# Substitutions in a nanobody against an E. coli fimbrial chaperone

The starting design was a nanobody modelled against a fimbrial biogenesis chaperone from Escherichia coli, with all three CDRs resting on a patch of strands and adjoining loops.

Target sequence: MQLAIRSRIKFFFRPAHLKLTPNDAYLKVTWHQEEGRIKAVNPTPYYITYNKIAVDQNKHLTPVEHGGMIPPFSSTVFALKGRTAPASKVSWVIVNDYGGYQQGESVLE

Starting nanobody: QVQLVESGGGLVQVGGSLRLSCVVSGSVDIMVLIGWYRQAPGKRREMVADILNGGTTDYAGSVKGRFTISRDNAKKTSYLQMNNVKPEDTGVYYCRLIISKSYWGQGTQVTVSS

Modelled complex:
Amino acid sequence: MQLAIRSRIKFFFRPAHLKLTPNDAYLKVTWHQEEGRIKAVNPTPYYITYNKIAVDQNKHLTPVEHGGMIPPFSSTVFALKGRTAPASKVSWVIVNDYGGYQQGESVLE
Amino acid sequence: QVQLVESGGGLVQVGGSLRLSCVVSGSVDIMVLIGWYRQAPGKRREMVADILNGGTTDYAGSVKGRFTISRDNAKKTSYLQMNNVKPEDTGVYYCRLIISKSYWGQGTQVTVSS
Repeated sequence: MQLAIRSRIKFFFRPAHLKLTPNDAYLKVTWHQEEGRIKAVNPTPYYITYNKIAVDQNKHLTPVEHGGMIPPFSSTVFALKGRTAPASKVSWVIVNDYGGYQQGESVLE
Repeated sequence: QVQLVESGGGLVQVGGSLRLSCVVSGSVDIMVLIGWYRQAPGKRREMVADILNGGTTDYAGSVKGRFTISRDNAKKTSYLQMNNVKPEDTGVYYCRLIISKSYWGQGTQVTVSS
């Protein structure tokens, strides 16, 4: 049953005193390798949507089974499509607020 | 500064119970993910359990059904209830808080004896 995502409000009220913008939220996400999966933690008040995610071992990419989004103040677990040795980098592509794609990489703990 | 202090460790007999506590102090608005890791001598530190701000829990397979994680946001505290403990549960238990970065406690020893 996949109805819950469609019923979620895309926008939520941001308090005026927050300095972080949606374009910067992906910079705050932390990434943690676990056996056969990675856990991403979103400490911001914004949804962050990933078009692509992969464990990156010297440009050899092991993608996740299913991309998706990380809700505010929450975490999402992404199962990997294959086995990996411990790695130090995750590569990703986000959908920014302008409907475009932005790619980058982060430390994988 | 953010500090995590674990307590409640000690000696427990096989099949017994023990409750660990982790108190978070310092400037933290939302404890996004708080949890417990453990390390036995000669082994890598491994995740045991964690709990999101909204209450959703995650457990390592080896402790599922025996351990229960909880949190009290008003007290900035996480609890790990360890039931039916086994010799394999022996190790140093670390509290971990993950927000924009990770914070670790100093650890508390749990020793399971027969």

Residues are numbered sequentially along each chain, not by an antibody scheme. In CDR1, I30 lay against target F73, and V32 against target V41, P43, F73 and S74. In CDR2, L52 covered target S74 and S75. Binder D50 formed a salt bridge with target K39, and binder D58 with target R37 and K39, although both aspartates were also near the target's negative E34. In CDR3, I98 rested on target H32 and V41, R96 made a hydrogen bond to target H32 and a salt bridge with target E109, and S102 hydrogen-bonded to that same glutamate.

All structures and binding changes here came from computational predictions of each variant's interface, not from measurements. Each variant was compared with the best design so far, called the parent sequence.

## I98S/S100P

The CDR3 variant I98S/S100P scored below the parent sequence. Binder I98 had packed against target H32 and V41, while S100 had only grazed target K28, T30 and P43. The variant could not be placed reliably, so its contacts were unknown. Serine may have offered too little nonpolar surface, or proline may have distorted the loop.

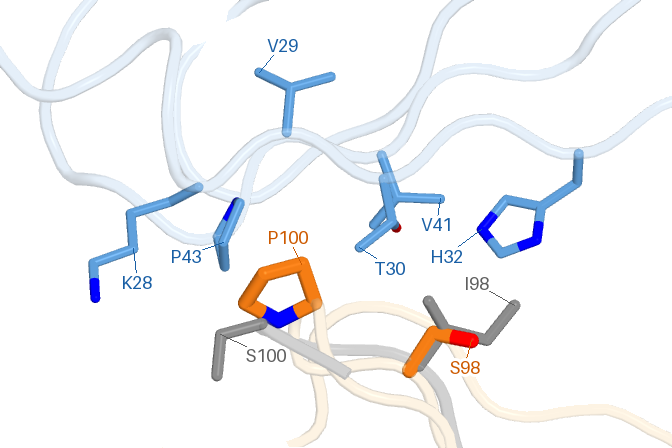
I98S/S100P overlaid on the parent pose near target T30, H32, V41 and P43, with old side chains gray, new ones orange and target residues blue. These views use one predicted model apiece and draw its polar contacts as dashes; the text follows the consensus of the predictions, so the two can differ.

## V32L/L33I

Computed binding went down with V32L/L33I in CDR1. Binder V32 had sat among target V41, P43, F73 and S74, with L33 just reaching target K39 and V41. Both substitutions preserved hydrophobicity, yet no dependable pose emerged, suggesting that size or branching mattered at one or both sites.

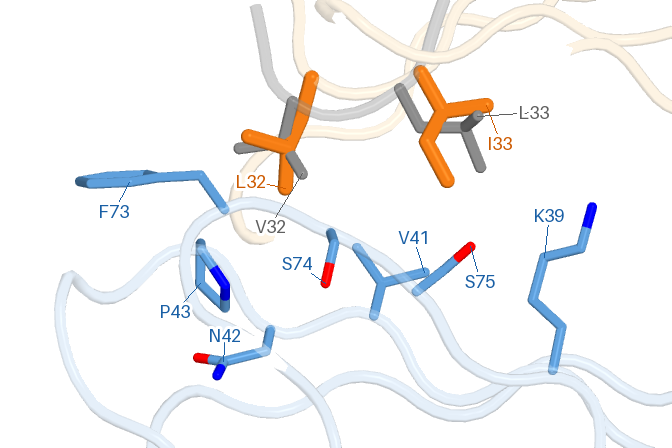
V32L/L33I beside target K39, V41, P43, F73 and S74.

## D58E/S102G

D58E/S102G gave a predicted loss and left the binding geometry uncertain. Glutamate kept the charge of binder D58, but its extra length may have suited the salt bridges to target R37 and K39 less well. Glycine removed the CDR3 hydroxyl near target E109 and could also have loosened the backbone.

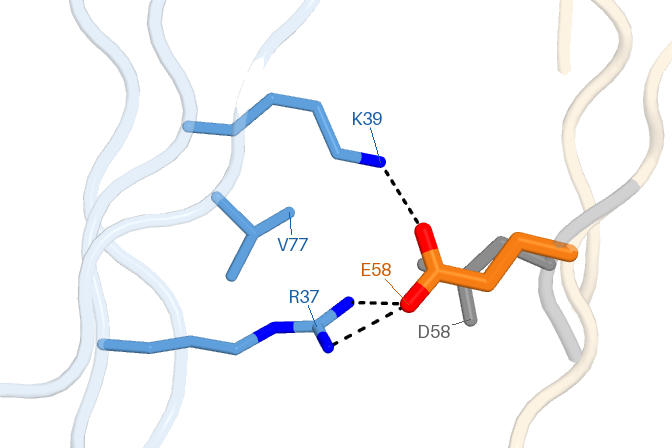
D58E with target R37, K39 and V77.

## V32D/S102Y

Predicted affinity decreased with V32D/S102Y. Aspartate put a charge where binder V32 had met the nonpolar target residues V41, P43 and F73, and burying an unpaired charge is usually costly. Tyrosine replaced the small hydrogen-bonding partner of target E109 with a bulky ring. Without a trustworthy pose, either explanation remained possible.

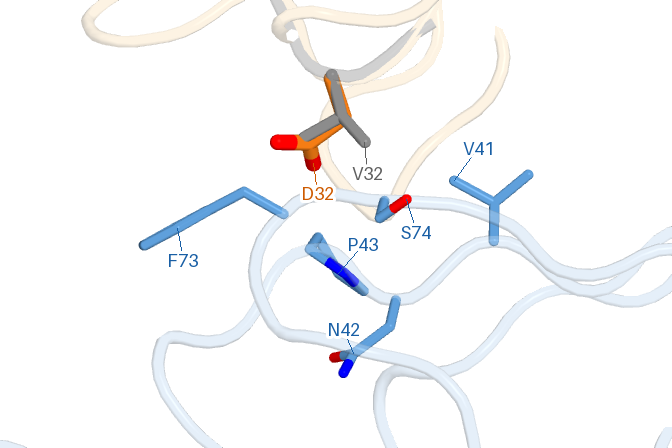
V32D superimposed on the parent pose, with target V41, P43, F73 and S74.

## V32Y/I98L

V32Y/I98L scored below the parent sequence, and its placement was unresolved. Both original binder residues had leaned on target V41. Tyrosine may have been too large for the space beside target F73, while leucine may have fitted target H32 and V41 less well than isoleucine.

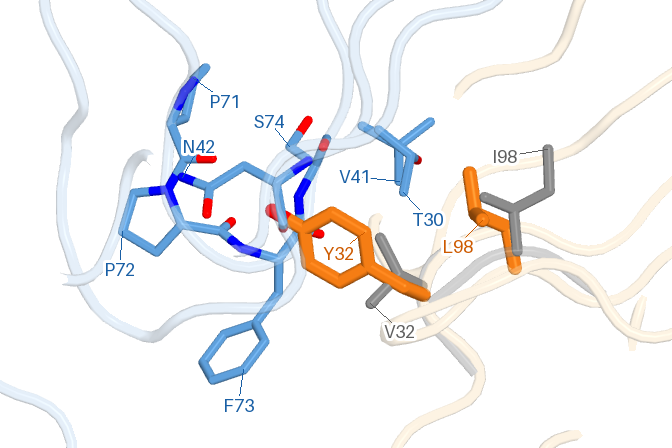
V32Y/I98L laid over the parent pose near target T30, V41, F73 and S74.

## V32A/I99V

With V32A/I99V, computed binding went down, and no clear pose was found. Both side chains became smaller. Since binder I99 had only brushed target T30, V41 and P43, trimming the well-packed V32 seemed the likelier cause, though the pair did not separate the two.

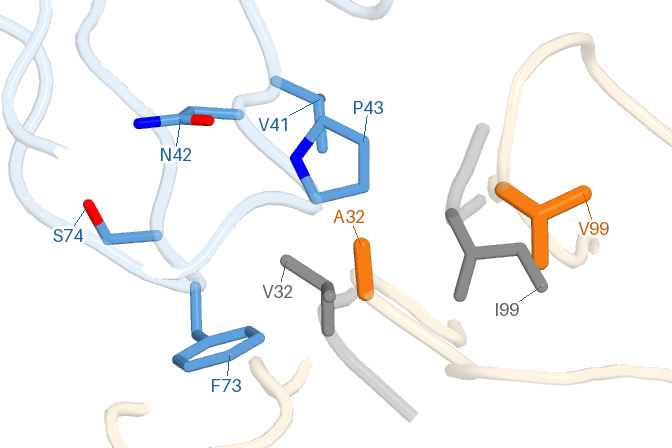
V32A/I99V with target V41, P43, F73 and S74.

## S100F/S102Q

A predicted loss followed S100F/S102Q. Binder S100 had skimmed target K28, T30 and P43, and S102 had bonded to target E109. Larger side chains may have crowded this edge of CDR3, but the modelled complex was too uncertain to show it.

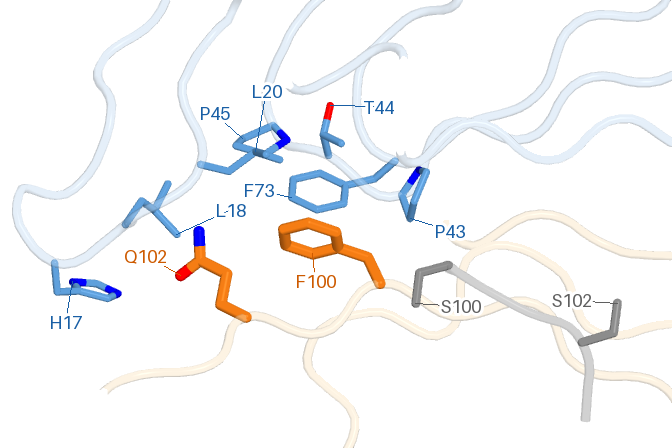
S100F/S102Q placed on the parent pose, with target H17, L18, L20, P43 and F73.

## I98N/I99M

I98N/I99M decreased predicted affinity and yielded no reliable arrangement. A polar amide at binder position 98 was plausibly a poor replacement for the hydrocarbon against target H32 and V41. Methionine altered a neighbour with only marginal contacts, and its share of the loss was unknown.

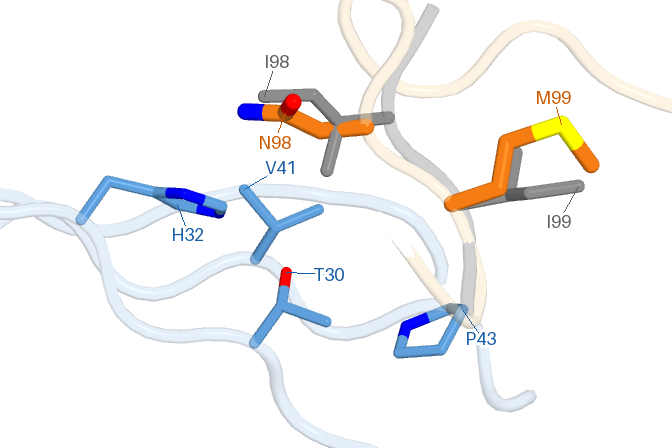
I98N/I99M near target T30, H32, V41 and P43.

## L33K/S102P

The variant L33K/S102P scored below the parent sequence, which was still the starting design. No convincing pose was obtained. Lysine may have been repelled by target K39, which binder L33 had lightly touched. Proline removed the serine that had bonded to target E109 and would also have constrained the backbone.

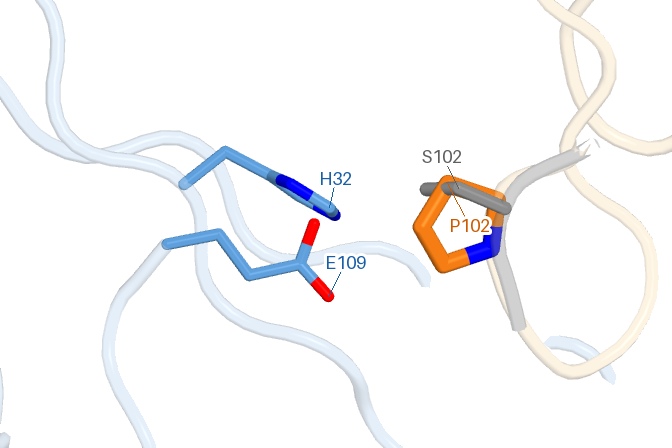
S102P overlaid on the parent pose beside target H32 and E109.

## V28I/I99N

V28I/I99N produced a large predicted gain and became the parent sequence. Binder position 28, in CDR1, had no stable target contact before or after, and N99 grazed target T30, V41 and P43 just as isoleucine had. Nearby, binder S100 now packed against target P43, while S102 lost its hydrogen bond to target E109. These contacts did not explain so large a gain, although a change in loop conformation might have contributed.

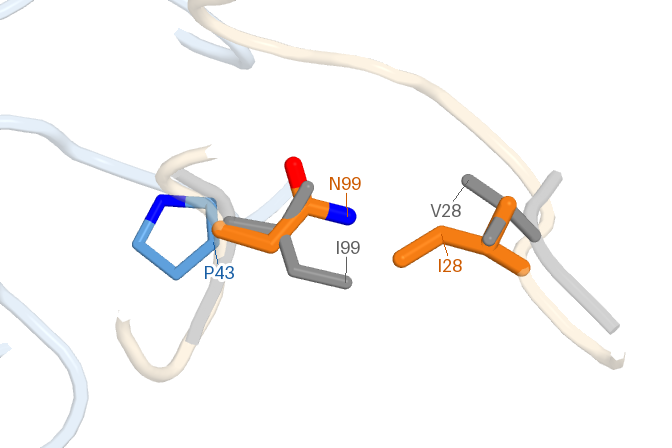
V28I/I99N with target P43.

## N99Y/K101D

Computed binding went down sharply with N99Y/K101D. Binder N99 had made only glancing contact with target T30, V41 and P43, and K101 with T30, so there was little direct interaction to lose. The variant had no settled pose. Added bulk or the reversed charge may have disturbed CDR3.

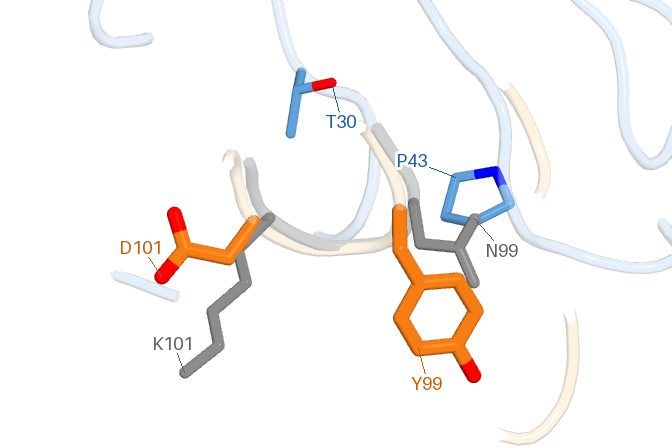
N99Y/K101D beside target T30 and P43.

## I98L/N99L

I98L/N99L scored far below the parent sequence and could not be positioned with confidence. The first leucine changed the shape of the side chain on target H32 and V41. The second made the lightly contacting binder position 99 hydrophobic again, possibly undoing a benefit of asparagine.

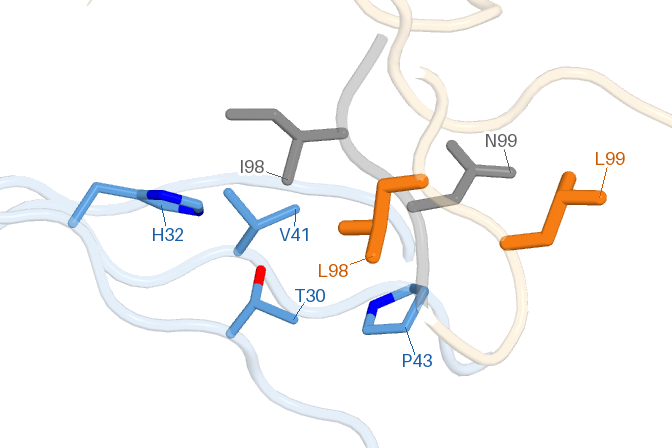
I98L/N99L with target T30, H32, V41 and P43.

## L33I/S100T

L33I/S100T brought a large predicted loss. Binder L33 had been at the margin of target K39, V41 and S75, while S100 had rested on target P43. Both substitutions added a branch next to the backbone, which may have hindered close approach or altered the loops. No dependable structure was available to check this.

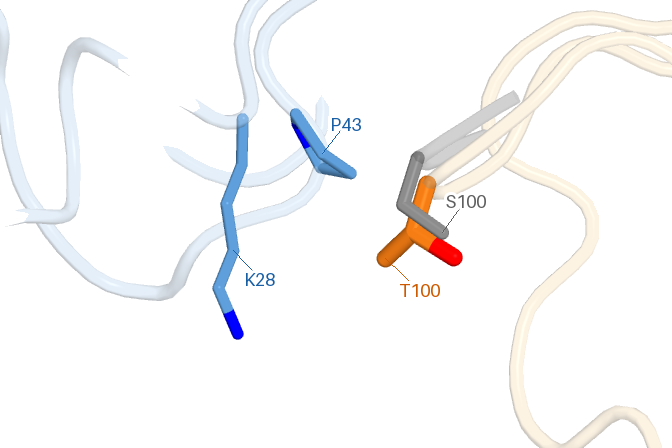
S100T superimposed on the parent pose near target K28 and P43.

## D29N/L52N

Predicted affinity increased greatly with D29N/L52N, and both substitutions joined V28I/I99N in the parent sequence. Where binder L52 had simply covered target S74 and S75, N52 hydrogen-bonded to both serines and to the backbone of S75. Binder N53 gained a hydrogen bond to the backbone of target F73, and L33 settled against target K39, while R96 lost its bond to target H32.

An amide can donate and accept hydrogen bonds, so it probably matched this polar patch better than leucine did. Binder position 29 had no persistent target contact in either form, but removing its charge could also have helped.

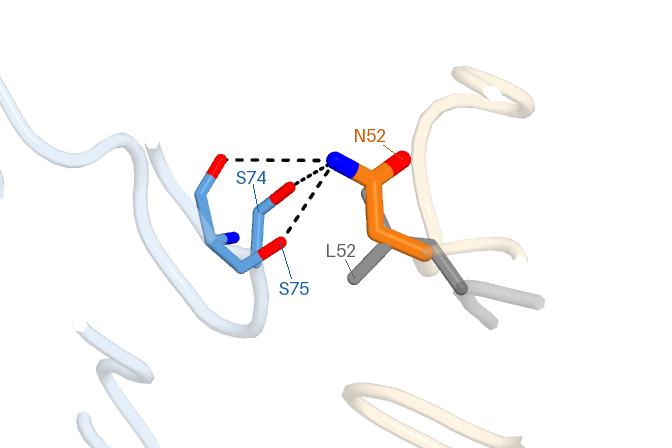
L52N beside target S74 and S75.

## N52K/I98G

N52K/I98G sent computed binding far down, leaving no credible pose. Lysine was probably too long to reproduce the bonds from binder N52 to target S74 and S75, and its side chain could not accept hydrogen bonds. Glycine removed the side chain that had covered target H32 and V41.

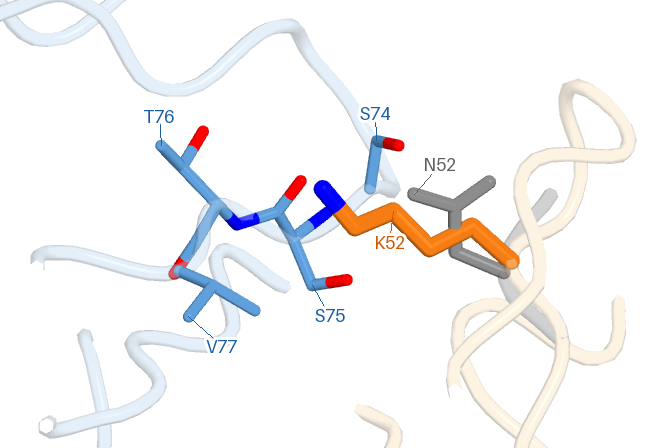
N52K laid over the parent pose, with target S74, S75, T76 and V77.

## I30V/L33R

The CDR1 variant I30V/L33R scored far below the parent sequence and adopted a different pose. Binder I30 had lain on target F73, whereas V30 met target Y98 and G99. Binder L33 had packed against target K39 and V41, whereas R33 found no steady partner. As with L33K, a positive charge near target K39 may have been unfavorable, though shortening binder I30 could also have mattered.

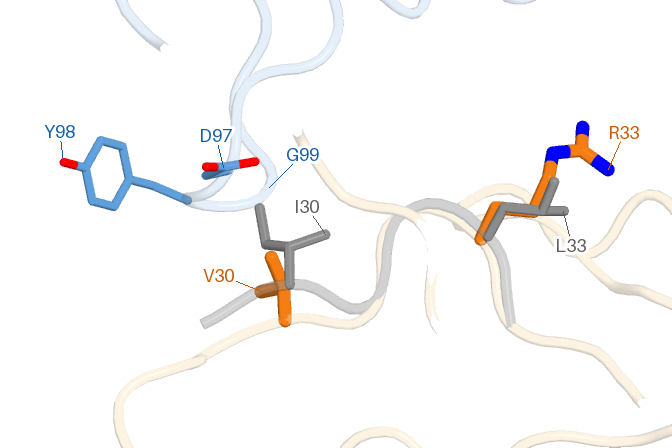
I30V/L33R with the parent binder overlaid on the new pose, near target D97, Y98 and G99.

## I98F/S102R

I98F/S102R resulted in a large predicted loss. Binder F98 still packed against target H32 and V41. Binder R102 lay on target H32 and formed a salt bridge with target E109, both of which the serine had scarcely reached. However, binder L33 lost its packing on target V41. The larger ring may have displaced it, but the contacts did not account for the size of the loss. Added interactions alone were no guarantee of a better prediction.

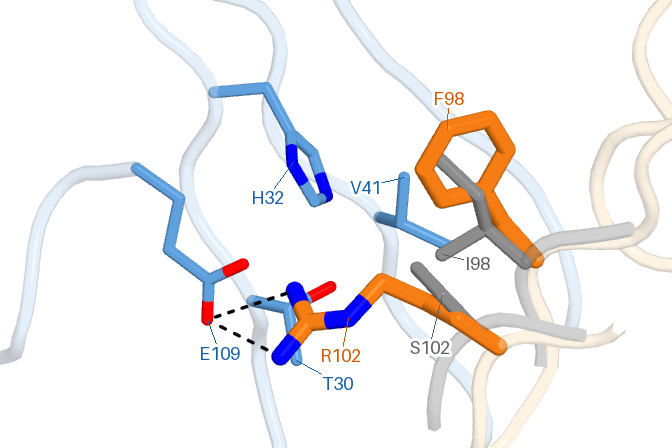
I98F/S102R beside target T30, H32, V41 and E109.

## The final design

The best design was V28I/D29N/L52N/I99N, which scored far above the start and had a confidently predicted interface.

Final nanobody: QVQLVESGGGLVQVGGSLRLSCVVSGSINIMVLIGWYRQAPGKRREMVADINNGGTTDYAGSVKGRFTISRDNAKKTSYLQMNNVKPEDTGVYYCRLINSKSYWGQGTQVTVSS

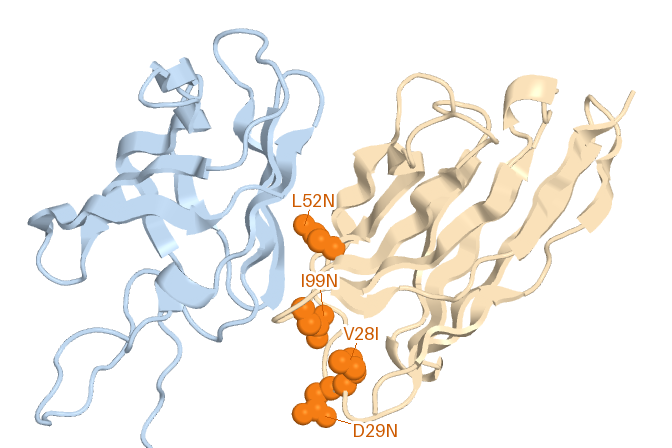
The whole final complex, with the target pale blue, the binder pale orange and the side chains of V28I/D29N/L52N/I99N as orange spheres.

## What this target wants from a binder

Because substitutions always came in pairs, preferences at single positions remained inferences. The predictions favored an aliphatic centre, with binder I30 and V32 on target F73, and binder V32, L33 and I98 around target V41. Around it they favored polar partners: asparagine at binder position 52 for target S74 and S75, and binder N53 for the backbone of target F73. The best design also kept complementary charges, with binder D50 and D58 at the target's R37/K39 patch and binder R96 at target E109.

At the edge, the favored combination had a small serine at binder position 100 against target P43, with asparagine at 99. Binder I28 and N29 accompanied the predicted gains without steady target contacts.

The predictions disfavored every variant that changed binder V32, L33 or I98, even conservatively. They also argued against positive charge at binder positions 33 and 52, proline at 100 or 102, and extra bulk from 98 to 100 or at 102.